Q: The target is molybdenum cofactor cytidylyltransferase from Thiohalophilus.

Target sequence: MSPVTGILLAAGQSRRFGRNKLLQPLSNQVPMVAQAARKLKAVLPESVAVVGPDDPRTAELLEAEGLQVVINPQPETGMGCSLACAVRASHDAPGWLITLGDMPWIDKQTTRAIATALQLPRDIIAPLYGDRRGHPVGFGSAYVRDLLALDGDHGARPILNANPQHLTLVSVNDPGVLRDVDYPEDMSSSEF

Starting nanobody, numbered sequentially: QVQLQESGGGLVMTGGSLRLSCAVSGRLFDRLLMAWFRQAPGKEREFVSGMLVSSGKPYSADSVKDRFTISRDKTKNTVYLQMNSLKPEDTAVYYCAALRLLGVSHTPAESLYNYWGQGTQVTVSS

Predicted structure:
Amino acid sequence: MSPVTGILLAAGQSRRFGRNKLLQPLSNQVPMVAQAARKLKAVLPESVAVVGPDDPRTAELLEAEGLQVVINPQPETGMGCSLACAVRASHDAPGWLITLGDMPWIDKQTTRAIATALQLPRDIIAPLYGDRRGHPVGFGSAYVRDLLALDGDHGARPILNANPQHLTLVSVNDPGVLRDVDYPEDMSSSEF
Amino acid sequence: QVQLQESGGGLVMTGGSLRLSCAVSGRLFDRLLMAWFRQAPGKEREFVSGMLVSSGKPYSADSVKDRFTISRDKTKNTVYLQMNSLKPEDTAVYYCAALRLLGVSHTPAESLYNYWGQGTQVTVSS
């Protein structure tokens, strides 16, 4: 099977964090977005990152990690527009696996399980930890038009909500699928 | 693409038995978590019993685990609920439900099930 394209969303601004949280080092001294990128690229070497137009440091960092960087020129239009930018750059892909730059703790085994489960054009694949769906989320090629048409702040959630019959859940023991960084205190834990 | 059809409901006397069937049409029976839920009049729908089809491992609510047994027949794409020692409080509409799930280890919340049958009435008279 041809590999799906990884998508790393890194164009958003953190209002609650007070600065560009994606460049903040984790406890291992790796910038948050770089850690997320390394984990994605370890599974999906053909990956695209979406960055805003006024964030050259994030763009340079992600290029150095080996991702193809795409600029969303209007990141204020929401995560949906960022997704559309990435899909436009990879429109011939057999599918896409979408992850967030502020989720650096997803295990690579989880990402591999989602990518492996994504087999049919109409598949939607998401991890399940406990009773909660998490990231990354995979979409087959049948959703190319729906992904290109996204806008707003909910990412790909409208596609998930419209297609529950095509959703397959992958049960994982990885709490990282639910863990994003929203506040500076999330960075200070020594137990990461 | 996955369709569920229940059968086997009806009227039974207290202490009696019934076997419900849930026929599954479509592909991917081996990738389903199957469950039975029930809803008595005026009450919330509740989980009864479930099974991951690939392993055959059953899960049942404590209130029924000594009386109800879930099983499957993979050649017929069918899941069964054998209900023994029935009581009037077992009176309900019984629903077959399914979720495409890979992996194991728990009974997911009702809201995660994506496929539902139309239900079959079980009435237990005294």

A: All structures and binding effects here are a model's predictions, presumably reasonable guesses, but not measurements.

Q: I need a binder at least as good as the starting parent. Does G103L clear that bar?

A: No, it is predicted to fall far short. This CDR3 glycine only grazes target S171, and with leucine the binder has no reliable placement. The loop may need glycine's flexibility or small size.

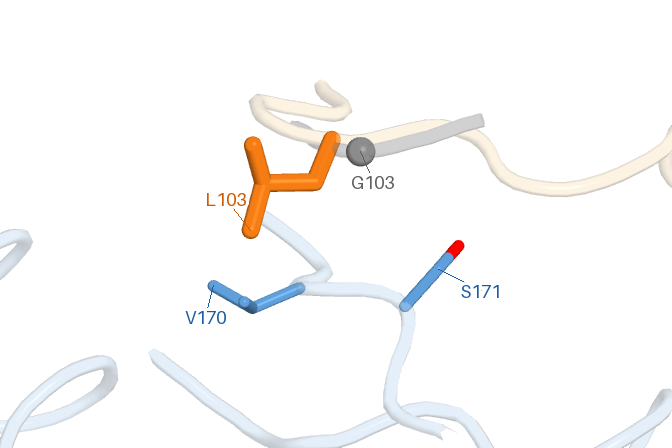
G103L beside target V170 and S171, with the old side chain gray, the new one orange and target residues blue. Throughout, dashed lines are the polar contacts of just the one model drawn; only those that persist from model to model count as bonds in the text.

Q: Does L99E favour binding or disfavour it?

A: It strongly disfavours predicted binding. L99, also in CDR3, rests against target L169, and glutamate leaves the pose uncertain. A charge probably suits that greasy contact poorly.

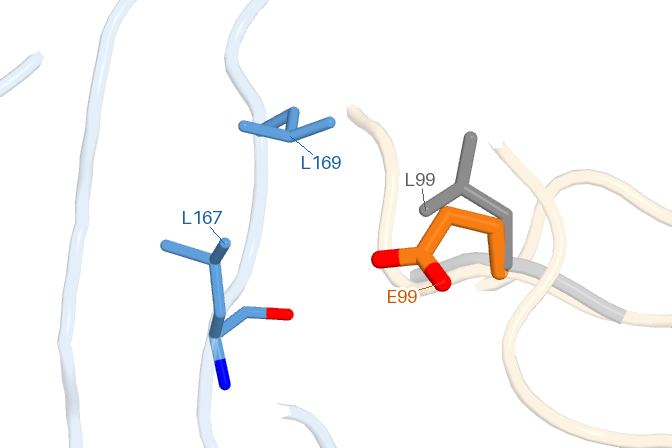
L99E with target L167 and L169.

Q: Would L99G/G103R hurt how this binder sticks?

A: Yes, it's predicted to hurt badly, and no dependable pose emerges. Glycine removes the side chain that meets target L169, while arginine adds bulk near target S171. Either could be responsible.

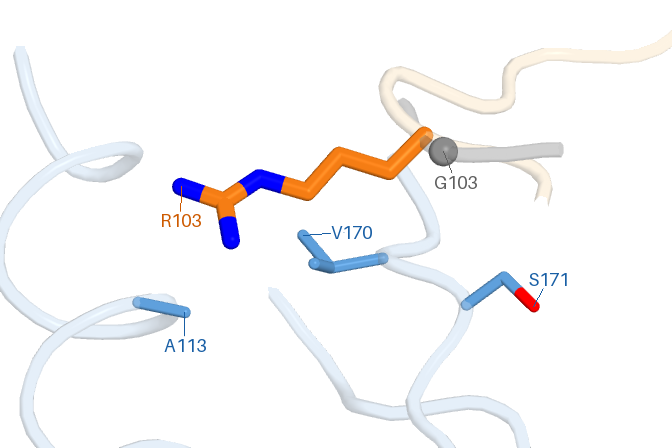
G103R with target A113, V170 and S171.

Q: Would L99Y/G103A be a step backward?

A: Yes, modelled binding worsens sharply and the placement becomes unclear. Both swaps enlarge residues, beside target L169 and S171 respectively, but this mutant cannot separate their effects.

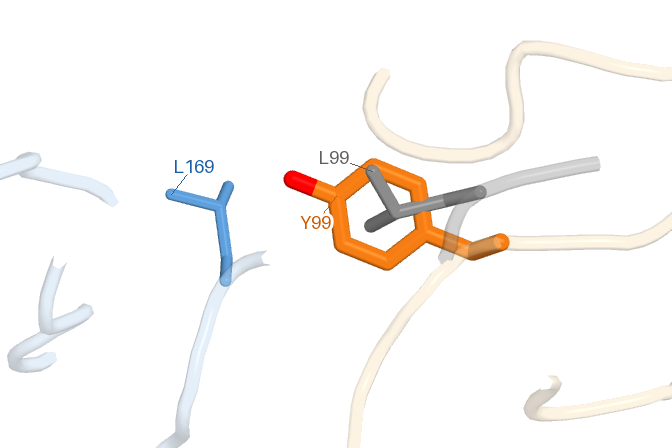
L99Y with target L169.

Q: How does L102V/G103H alter recognition of the target?

A: Predicted recognition worsens. Like leucine, V102 touches target T168 and hydrogen-bonds backbone to backbone with L169, but it loses the bond to target S171. Binder H103 and S105 bond to that serine instead, while V104 lets go. The loop seems to rearrange, so a larger residue at 103 can be accommodated, though this pair comes at a cost.

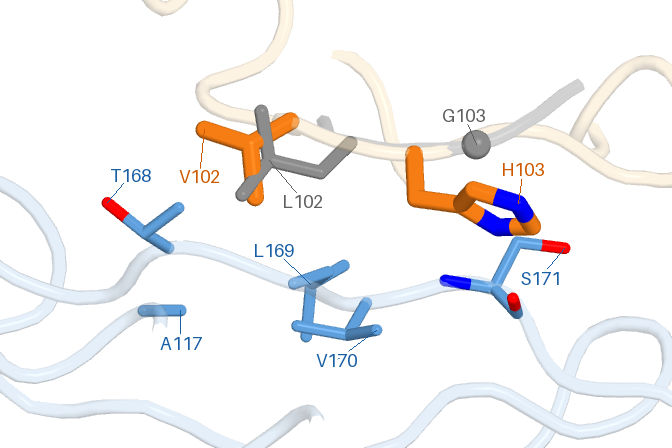
L102V/G103H with target T168, L169, V170 and S171.

Q: Is L99H/L101V at least as good as the parent?

A: No, it is expected to be far worse. Both binder leucines lean on target L169. With a more polar histidine and a shorter valine, the pose is unresolved, perhaps because that hydrophobic cluster weakens.

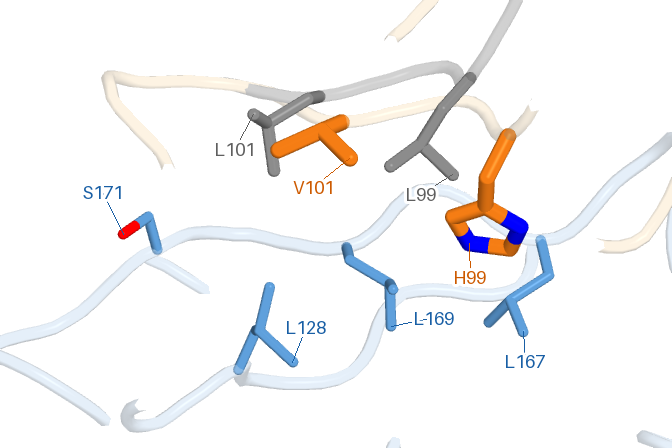
L99H/L101V with target L128, L167 and L169.

Q: Does L112Y favour binding or disfavour it?

A: The prediction disfavours it. L112, late in CDR3, nestles against target L128 and D131. Tyrosine yields no trustworthy pose, and its larger, rigid ring may not fit there.

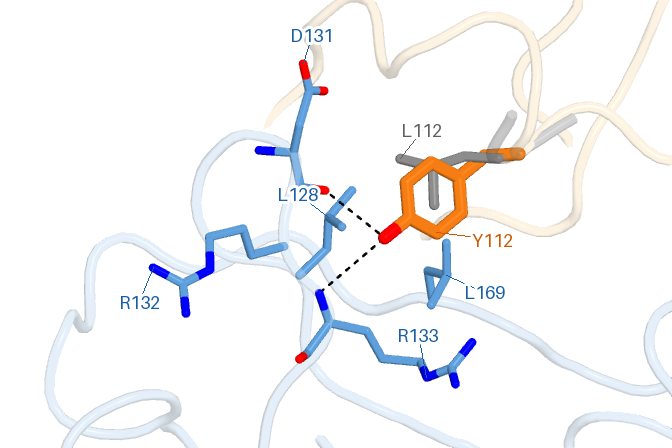
L112Y with target L128, D131 and R133.

Q: Would R100I hurt binding?

A: Yes, it's predicted to hurt severely. Binder R100 lies along target L167 and T168 and pairs its backbone with L169. Isoleucine, shorter and uncharged, leaves the binding mode in doubt. Hydrophobic contact alone may be insufficient here.

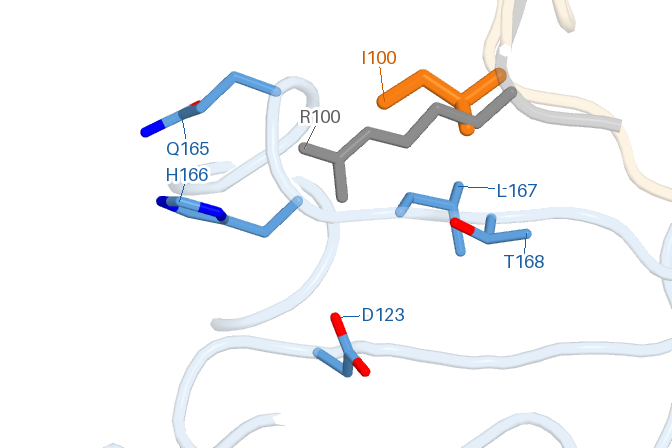
R100I with target Q165, H166, L167 and T168.

Q: Would L101G be a step backward?

A: Yes, computed binding worsens. Glycine gives up leucine's contact with target L169, and the pose becomes uncertain. It may also loosen the backbone between binder residues 100 and 102, which both hydrogen-bond to the target's strand.

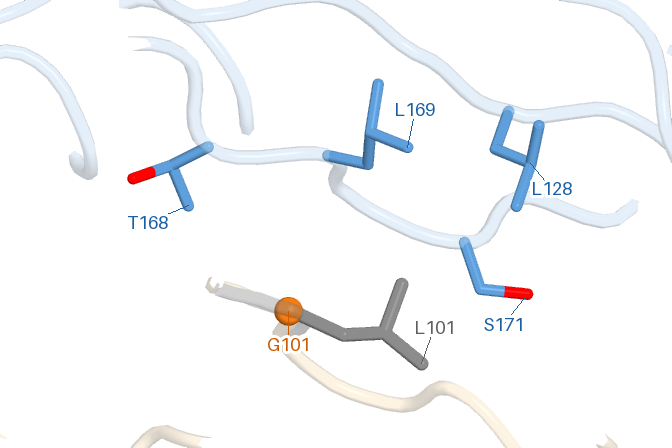
L101G with target L128, L169 and S171.

Q: How does L99Y alone alter recognition?

A: Predicted recognition worsens greatly, with no settled pose, so tyrosine does harm even without G103A. Leucine's size and shape apparently suit the space beside target L169 better than an aromatic ring.

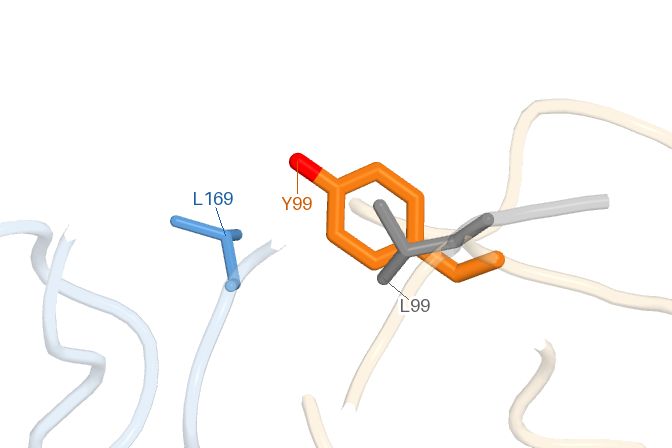
L99Y with target L169.

Q: Does L102R clear the parent's bar?

A: No, it falls short in the prediction. Leucine sits against target T168 while its backbone bonds to L169 and S171. Arginine gives no convincing placement, perhaps because it is too long and charged for this spot.

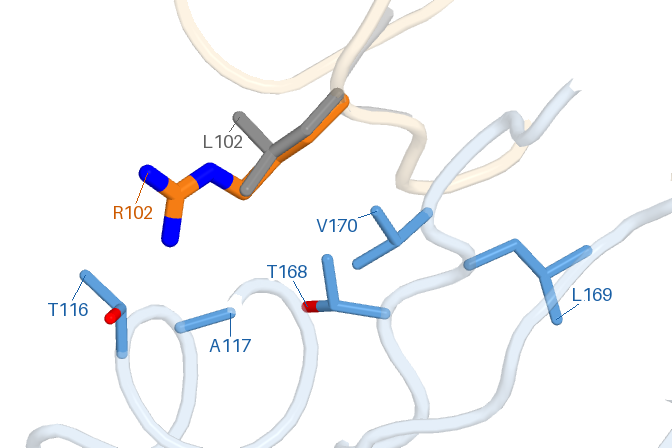
L102R with target A117, T168 and V170.

Q: Does L102I favour binding or disfavour it?

A: It favours predicted binding, and this mutant becomes the parent. Isoleucine keeps the contact with target T168 and the backbone bonds to L169 and S171, and also reaches target V170. Its branched shape, common in strands, plausibly fits better. Elsewhere, binder H106 settles against target G130, while binder L99 slips off target L169.

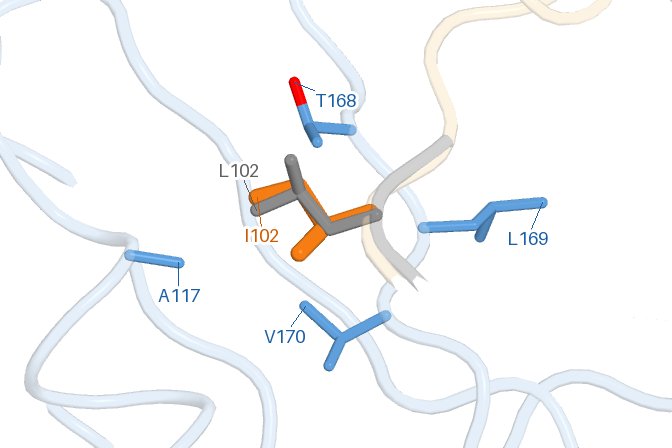
L102I with target T168, L169 and V170.

Q: Would N114S hurt binding?

A: No, it should actually help, and it joins L102I in the parent. Both asparagine and serine at this CDR3 position touch target P164 and hydrogen-bond to its backbone, so local contacts don't explain the gain. The smaller residue may let the loop resettle: binder L99 and L112 now meet target L169, though L112 leaves target L128.

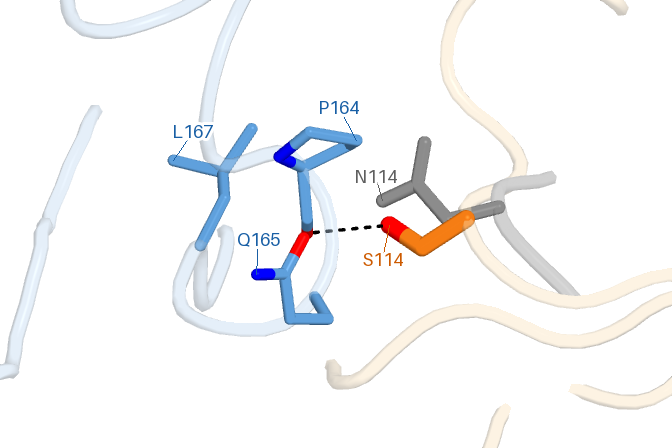
N114S with target P164, Q165 and L167.

Q: Would R100L be a step backward?

A: Yes, a large one in the model. In this parent, arginine hydrogen-bonds to target T168 and the backbone of H166. Leucine keeps the backbone pairing with target L169 and touches L167 and T168, but cannot make those side-chain bonds. Together with R100I, this suggests the position needs a polar tip.

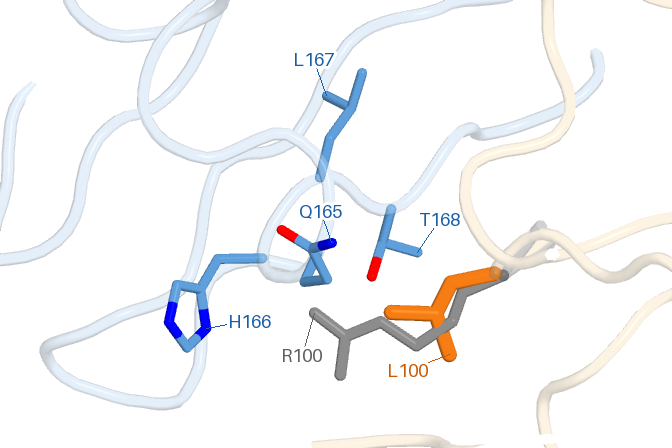
R100L with target H166, L167 and T168.

Q: How does S114G/Y115P alter recognition?

A: Modelled recognition worsens. Binder S114 and Y115 touch target P164 and Q165, respectively, and hydrogen-bond to their backbones. Neither replacement holds a lasting contact, so the end of CDR3 probably loses an anchor, though the swaps' separate costs are unknown.

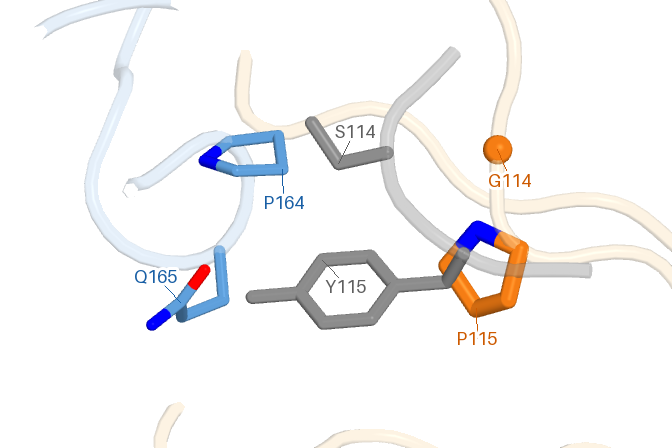
S114G/Y115P with target P164 and Q165.

Q: Does R100K/P108S at least match the parent?

A: Yes, it is predicted to surpass it by far, and both swaps are carried forward. Lysine retains the contact with target T168 and the backbone pairing with L169, but its tip bonds to the backbone of Q165 instead of arginine's partners. At CDR3 position 108, proline's contact with target L128 gives way to a serine that just brushes D131. Binder T107 gains a hydrogen bond to that aspartate, and L112 rests against it. Lysine's reach, a freer loop or both could explain the gain.

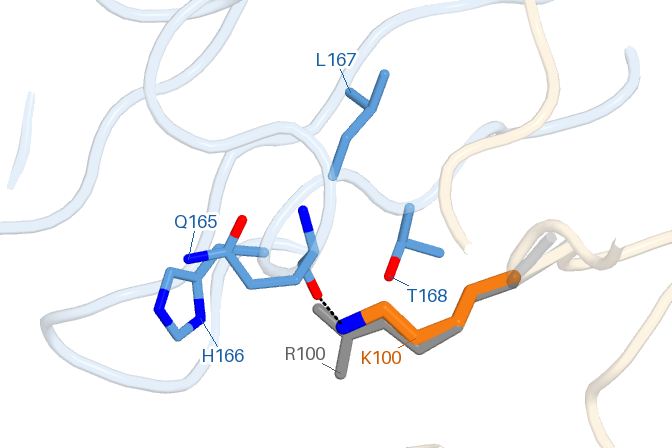
R100K with target Q165, H166 and T168.

Q: Does I102T/S108Y favour binding or disfavour it?

A: It heavily disfavours computed binding. Threonine keeps the backbone bonds and the contact with target V170, but loses the one with T168. Y108 gains a hydrogen bond to target D131 through its backbone. Greater polarity at 102 or bulk at 108 could be the cause.

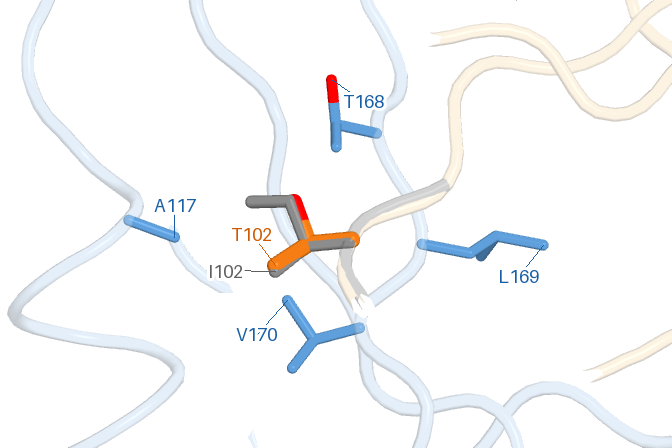
I102T with target T168, L169 and V170.

Q: Would L101I/V104D hurt binding?

A: No, it likely has no real effect, and the parent stays. Isoleucine only skims target L169, where leucine sits snugly. Aspartate preserves valine's hydrogen bond to target S171, which uses the binder's backbone. New bonds from binder S105 to that serine may offset the looser fit.

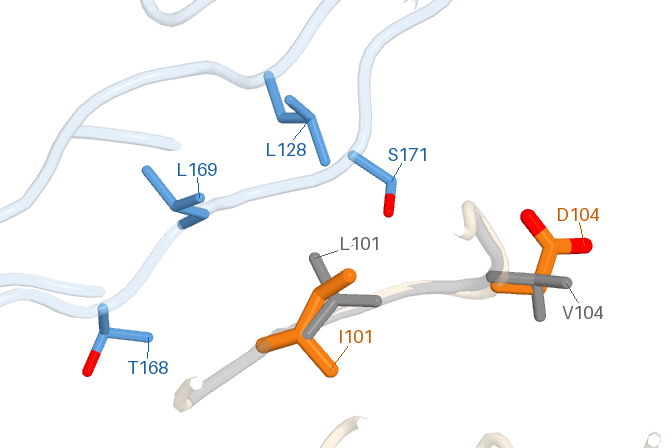
L101I/V104D with target L128, L169 and S171.

Q: Which design is best overall?

A: The one carrying R100K/L102I/P108S/N114S, which has a confidently modelled interface and is predicted to bind far better than the start.

Its sequence: QVQLQESGGGLVMTGGSLRLSCAVSGRLFDRLLMAWFRQAPGKEREFVSGMLVSSGKPYSADSVKDRFTISRDKTKNTVYLQMNSLKPEDTAVYYCAALKLIGVSHTSAESLYSYWGQGTQVTVSS

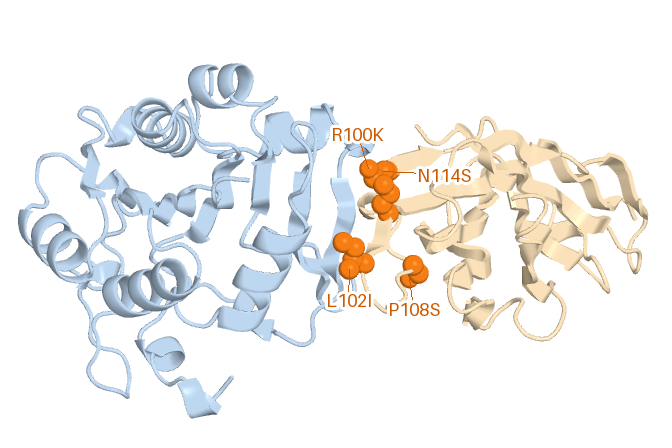
The final complex, with the target pale blue, the binder pale orange and side chains that differ from the start as orange spheres.

Q: What does this target want from a binder?

A: The predictions favour a CDR3 lying along the target's strand from T168 to S171, held by backbone hydrogen bonds from binder positions 100, 102 and 104. They favour leucines at 99, 101 and 112 around target L169, and isoleucine at 102 against target T168 and V170. Position 100 appears to need a long side chain with a positive, hydrogen-bonding tip, lysine in the best design. On the flanks, binder T107, A109 and L112 engage target D131, while binder S114 and Y115 hold target P164 and Q165.

They argue against glutamate or tyrosine at 99, purely hydrophobic residues at 100, glycine at 101, arginine at 102, tyrosine at 112, and stripping the polar side chains from 114 and 115 together. Glycine remains the safest choice at 103, since every mutant replacing it is predicted to bind worse, although only leucine is assessed alone.